Side-chain changes in a minibinder against a DUF2694 protein

A methionine on a helix of the target, a DUF2694 domain-containing protein from Mycobacteriaceae, lies among aromatic and aliphatic side chains of an 86-residue minibinder. All complexes here are models, and every binding outcome is predicted from them, not measured.

Target sequence: MTEQSFTAATPDNTIFVRVAVAGHTLGVQIEPAAMKRPAAEIARGIMACNDVAYLKGQLVIRAELEGRSIPVDDMPTEQDLADAERRLAEL

Starting binder: SEEEEEEAKKLIKKIKKLIKKLKKKLKKSKNKRAKAKLYFAIATLESLVELVKEGELNEDFFEELMEAIKDLFKKPRAGWKVPPPR

Here is the predicted structure of the unmutated complex.
Amino acid sequence: MTEQSFTAATPDNTIFVRVAVAGHTLGVQIEPAAMKRPAAEIARGIMACNDVAYLKGQLVIRAELEGRSIPVDDMPTEQDLADAERRLAEL
Amino acid sequence: SEEEEEEAKKLIKKIKKLIKKLKKKLKKSKNKRAKAKLYFAIATLESLVELVKEGELNEDFFEELMEAIKDLFKKPRAGWKVPPPR
Repeated sequence: MTEQSFTAATPDNTIFVRVAVAGHTLGVQIEPAAMKRPAAEIARGIMACNDVAYLKGQLVIRAELEGRSIPVDDMPTEQDLADAERRLAEL
Repeated sequence: SEEEEEEAKKLIKKIKKLIKKLKKKLKKSKNKRAKAKLYFAIATLESLVELVKEGELNEDFFEELMEAIKDLFKKPRAGWKVPPPR
């Protein structure tokens, strides 16, 4: 069974992260243009992208478990994704 | 310059040693959250090696970036829950 993955990118498209649905990071791409920013901003970009991509995968799993009537109380929610997407968009 | 190339080669070697260490930790890890953190660190470091090869990252900035990433891990995240420090 091929593993599904999800991506996110900074608004300027200089940092991309891909995360497997299972939750592990598959790749990070940092364009040279991103290196013109302060280190703290680059770090926030990488982490914000990873957070969004990870949460997309967690919501897929959440939906699958809900369809099987398995409790999901401890899993991330759509609000968590919306919050992470807002943080990414503000970069 | 020849000096800049030598410094880049040293930095690449340093980063590759760190990647190798993290990959060994990854093989030993049984904790899903610890594995996810290790995969993230490895993927990030691999991208940084490419930037060093392209002349876009020197050692001083690499250390600043790694410190900034470490600082971000000190904060809880809903999407990627890191155990609190003891």

That methionine is M47, initially surrounded by binder F40, L72, F73, R77 and W80. The binder's second helix crosses the target strand from L26 to I30, and its third helix follows target A39 to M47. Each variant changes binder positions in the template, the best design so far.

Changing Y to F at position 39, S to K at 47 and K to G at 81 leaves predicted binding about the same. Lysine loses serine's hydrogen bonds to the backbone of target V28 and I30 but lies along that strand, while the glycine backbone bonds to target Y54. The template stays.

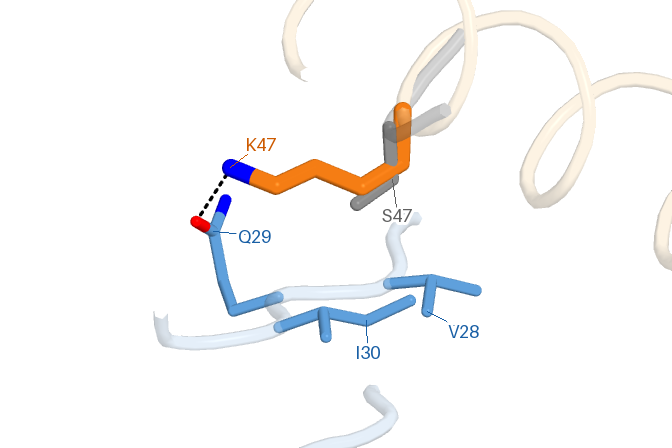
S to K at position 47, with the old side chain gray, the new one orange and target V28, Q29 and I30 blue. These views use one predicted model apiece and draw its polar contacts as dashes; the discussion ignores those that don't recur across predictions.

Together, Y to H at position 39, R to Q at 77 and G to S at 79 are predicted to strengthen binding. The salt bridge to target D51 goes, but serine hydrogen-bonds to target N50 and D51, plausibly anchoring the binder's loop. Histidine keeps the contact with target H24. This variant becomes the template.

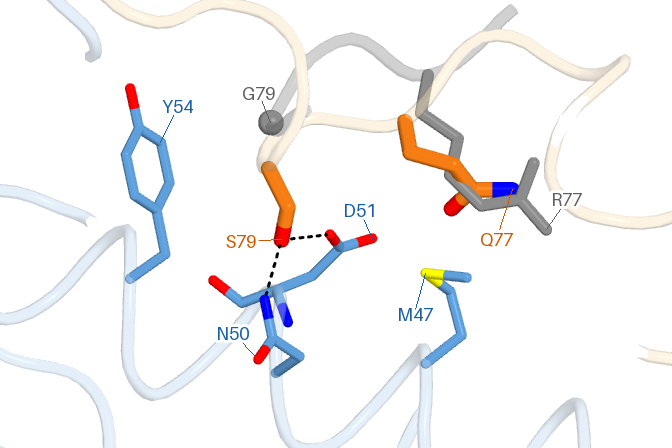
G to S at position 79 and R to Q at 77 near target M47, N50, D51 and Y54, with the old binder laid onto the new pose.

A variant with F to E at position 40, L to F at 48 and L to Y at 51 is predicted to weaken binding greatly. Glutamate hydrogen-bonds to target N50 but gives up the ring's hydrophobic contacts with I46 and M47. Tyrosine loses target P32 and M35, and the whole binder shifts.

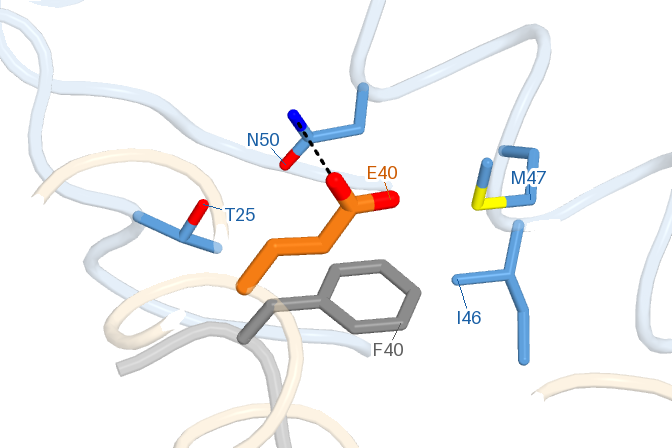
F to E at position 40, with target I46, M47 and N50.

Pairing L to F at position 51 with A to L at 68 is predicted to weaken binding sharply. Both larger side chains touch more of the target, yet binder S47 loses target I30 and binder E56 loses target P32. The added bulk may unseat its neighbors.

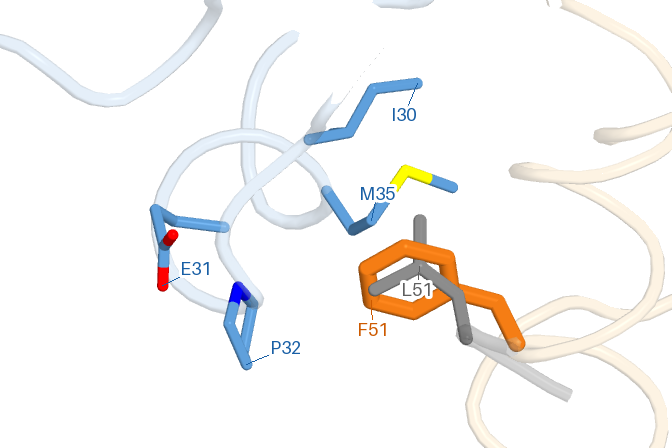
L to F at position 51, beside target I30, E31, P32 and M35.

With E to W at position 64, L to H at 65 and S to V at 79, predicted binding is far weaker. The complex cannot be modeled reliably, so the new contacts are unknown. Possibly histidine is too polar for target A39, I42 and A43, and valine lacks serine's hydrogen-bonding hydroxyl.

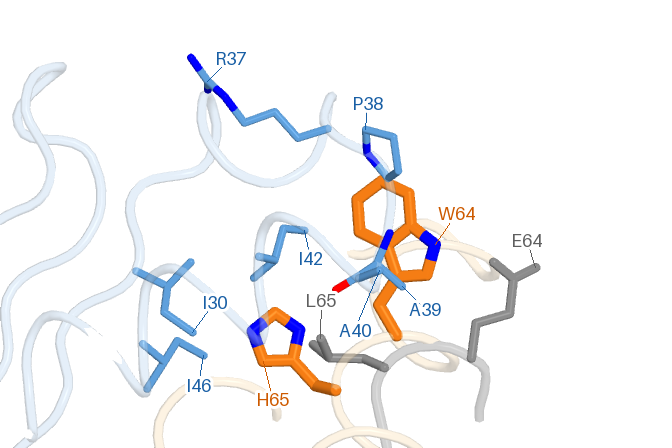
L to H at position 65 and E to W at 64, laid onto the template's pose near target A39, A40, I42 and I46.

Changing F to R at position 40 and L to M at 57 is predicted to weaken binding severely. Methionine keeps the contact with target M35, but arginine loses target I46, and binder L65 and L72 part from target A43. A charged group seems a poor substitute for the ring on this hydrophobic patch.

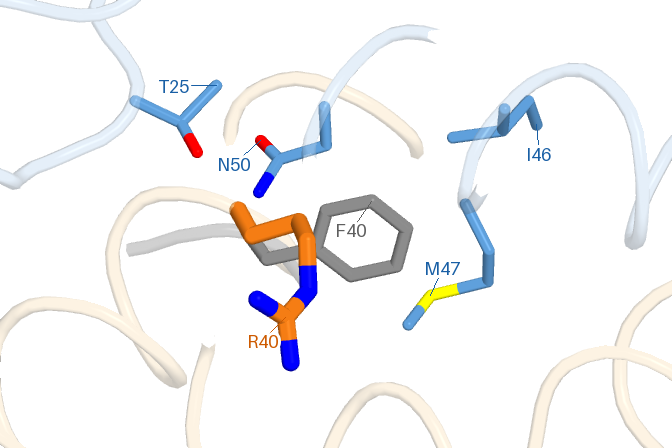
F to R at position 40, with target I46, M47 and N50.

Taken together, S to E at position 47, A to P at 78 and W to F at 80 make little difference to predicted binding. Glutamate still bonds to the backbone of target I30. Proline loses target D51 and L55, while the ring at 80 moves from target M47 to L55, perhaps compensating.

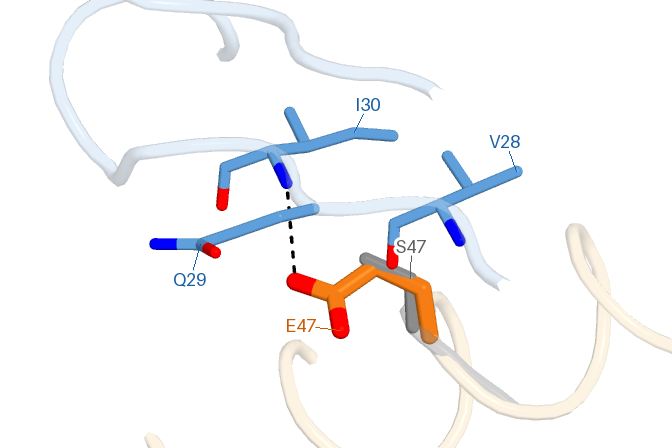
S to E at position 47, along target V28, Q29 and I30.

After E to R at position 54 and F to L at 61, predicted binding holds steady. Leucine keeps target M35 but falls short of A39 and I42, a loss that arginine's contact with target P32 may offset. Neither change is kept.

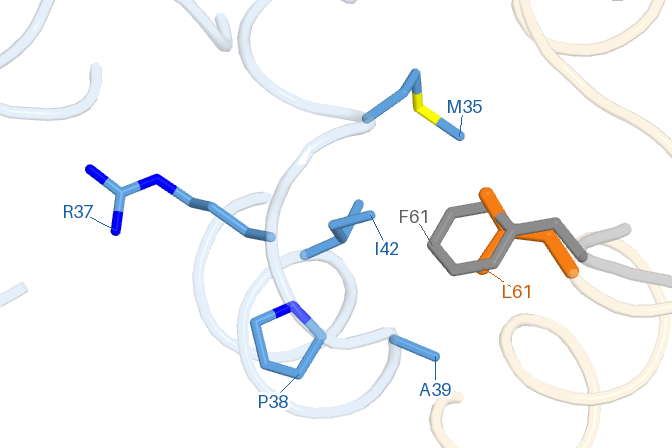
F to L at position 61, near target M35, A39 and I42.

Combining F to E at position 40 with A to L at 43 is predicted to weaken binding greatly. No dependable model emerges to explain it. Removing the ring from target I46 and M47 is again a suspect, though leucine might also crowd target G27.

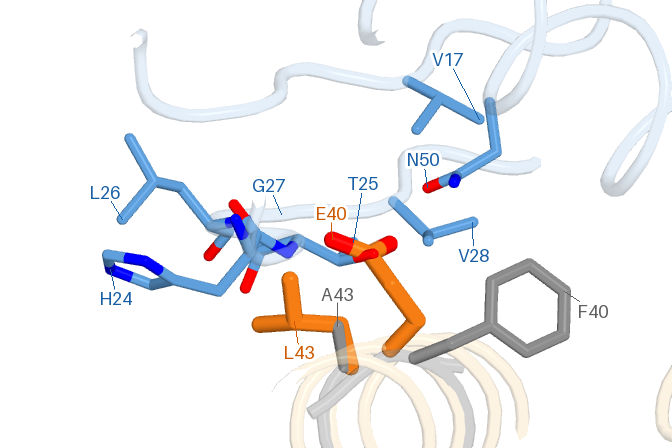
F to E at position 40 and A to L at 43, laid onto the template's pose near target T25, G27 and N50.

Changing A to L at position 36 and F to M at 73 is predicted to strengthen binding. Leucine reaches target G23 and H24, where alanine had no stable contact, while position 73 lets go of target M47. Binder P83 and P84 also gain target M75 and D74, respectively. Broader coverage may explain the gain, though neither change is tested alone. Both enter the template.

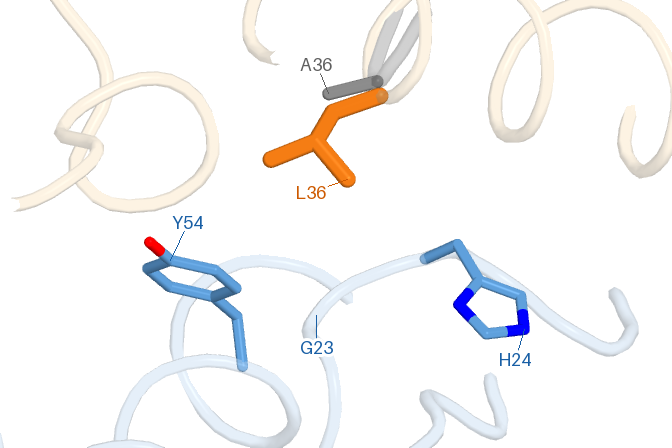
A to L at position 36, with target G23, H24 and Y54.

The combination of L to M at position 36, L to F at 51 and L to S at 72 is predicted to weaken binding. Serine appears too short to replace leucine against target A43, R44 and M47. Methionine trades target H24 for Y54, and binder E56 again loses target P32.

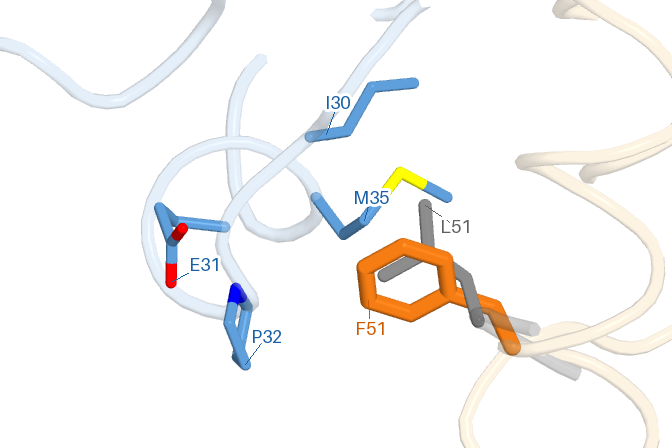
L to F at position 51, among target I30, E31, P32 and M35.

With H to Q at position 39, L to F at 65 and A to G at 78, binding is predicted to weaken. Glutamine retains target H24, and phenylalanine exchanges target A39 for I46. Glycine loses the backbone hydrogen bond to target D51 and the contact with L55, perhaps loosening the loop.

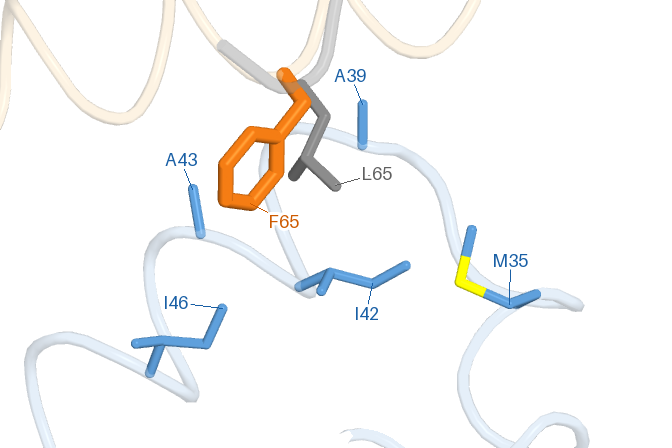
L to F at position 65, near target A39, I42, A43 and I46.

Restoring starting residues, L to A at position 36, H to Y at 39 and Q to R at 77, is predicted to weaken binding. The salt bridge to target D51 returns, but binder A78 loses its hold on that aspartate, and alanine at 36 only grazes target G23. The restored charge pair apparently cannot cover these losses.

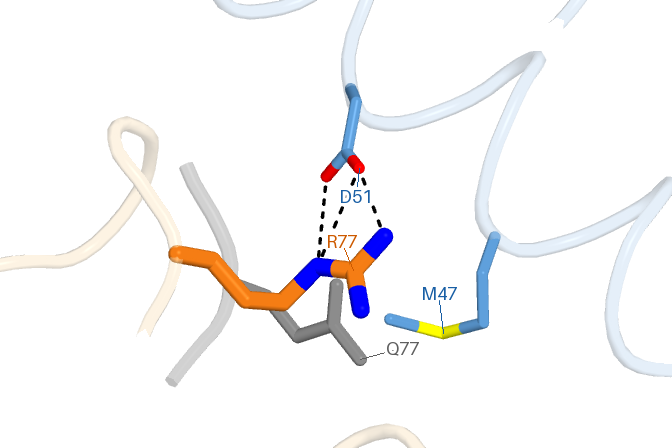
Q to R at position 77, with target M47 and D51.

Changing L to I at position 57, F to Q at 61 and I to R at 69 is predicted to weaken binding. Isoleucine preserves the contact with target M35, but glutamine and arginine largely withdraw from target M35, A39, I42 and A43. That nonpolar surface probably has little to offer polar side chains.

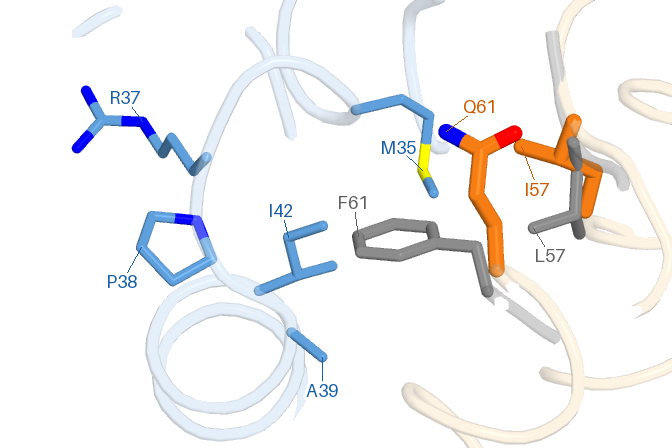
F to Q at position 61 and L to I at 57, near target M35, A39 and I42.

For S to A at position 47, A to D at 68 and R to Q at 86, predicted binding is essentially unchanged. Alanine forfeits the hydrogen bonds to the target strand, and glutamine the salt bridge to target D74. Either these matter little, or aspartate's new bond to the backbone of target A40 compensates.

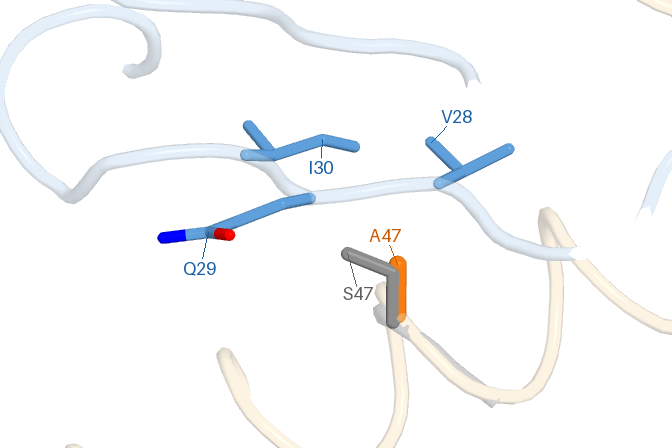
S to A at position 47, along target V28, Q29 and I30.

A variant carrying F to Q at position 40, L to Y at 51 and P to A at 84 is predicted to weaken binding substantially. Glutamine, though uncharged, also loses target I46, suggesting that hydrophobic contact is what counts there. Tyrosine bonds to the backbone of target I30 as binder S47 releases it, and alanine loses target D74.

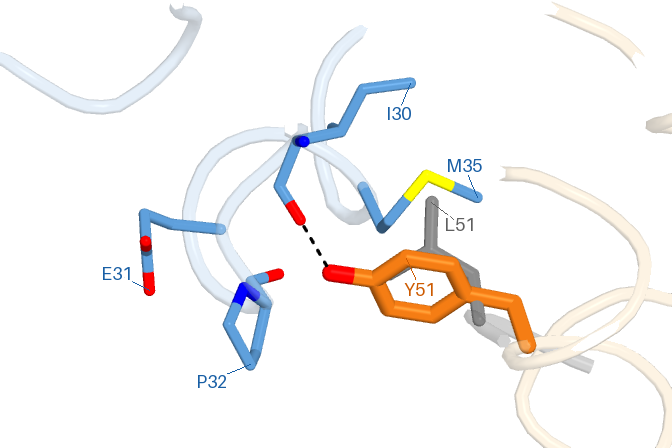
L to Y at position 51, beside target I30, P32 and M35.

Changing A to Y at position 43 and A to K at 68 has no clear effect on predicted binding. Tyrosine spreads along target T25 to V28 and lysine meets target A39 and A40, while binder L57 loses target M35. There appears to be room for bulk here, but little reward. The template stays.

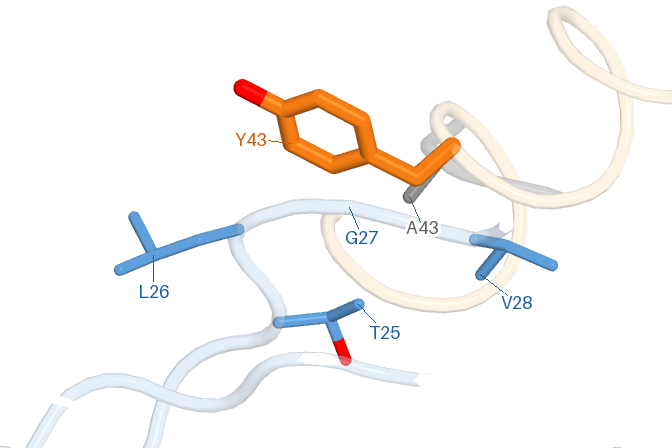
A to Y at position 43, over target T25, L26, G27 and V28.

The best design carries L36, H39, M73, Q77 and S79, which together are predicted to strengthen binding greatly over the start, with a confidently modeled interface.

Final binder: SEEEEEEAKKLIKKIKKLIKKLKKKLKKSKNKRAKLKLHFAIATLESLVELVKEGELNEDFFEELMEAIKDLMKKPQASWKVPPPR

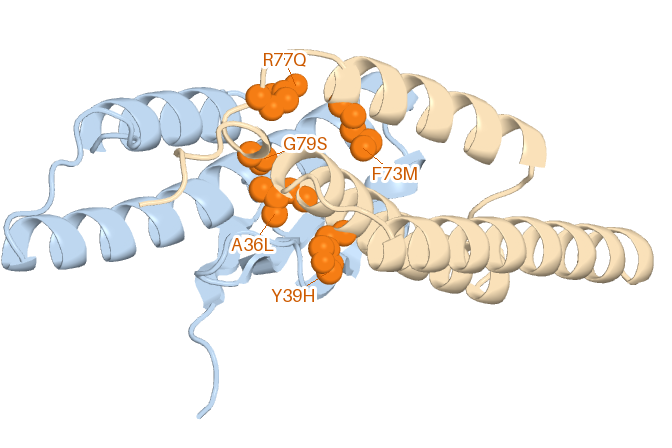
The whole final complex, with the target pale blue, the binder pale orange and side chains that differ from the start as orange spheres.

The predictions favor a hydrophobic binder face, although every position is judged from combined changes. They favor phenylalanine at 40 against target I46 and M47, leucine at 51 against target I30 and M35, and nonpolar side chains at 61, 65, 69 and 72 along the target's helical surface. At the edges, they favor leucine at 36 reaching target G23 and H24, and a loop with alanine at 78 and serine at 79 hydrogen-bonding around target N50 and D51. Binder position 47 tolerates varied side chains, and 68 accepts either charge. The models argue against polar or charged residues at 40, aromatic rings at 51, and polar replacements across the third helix's hydrophobic face.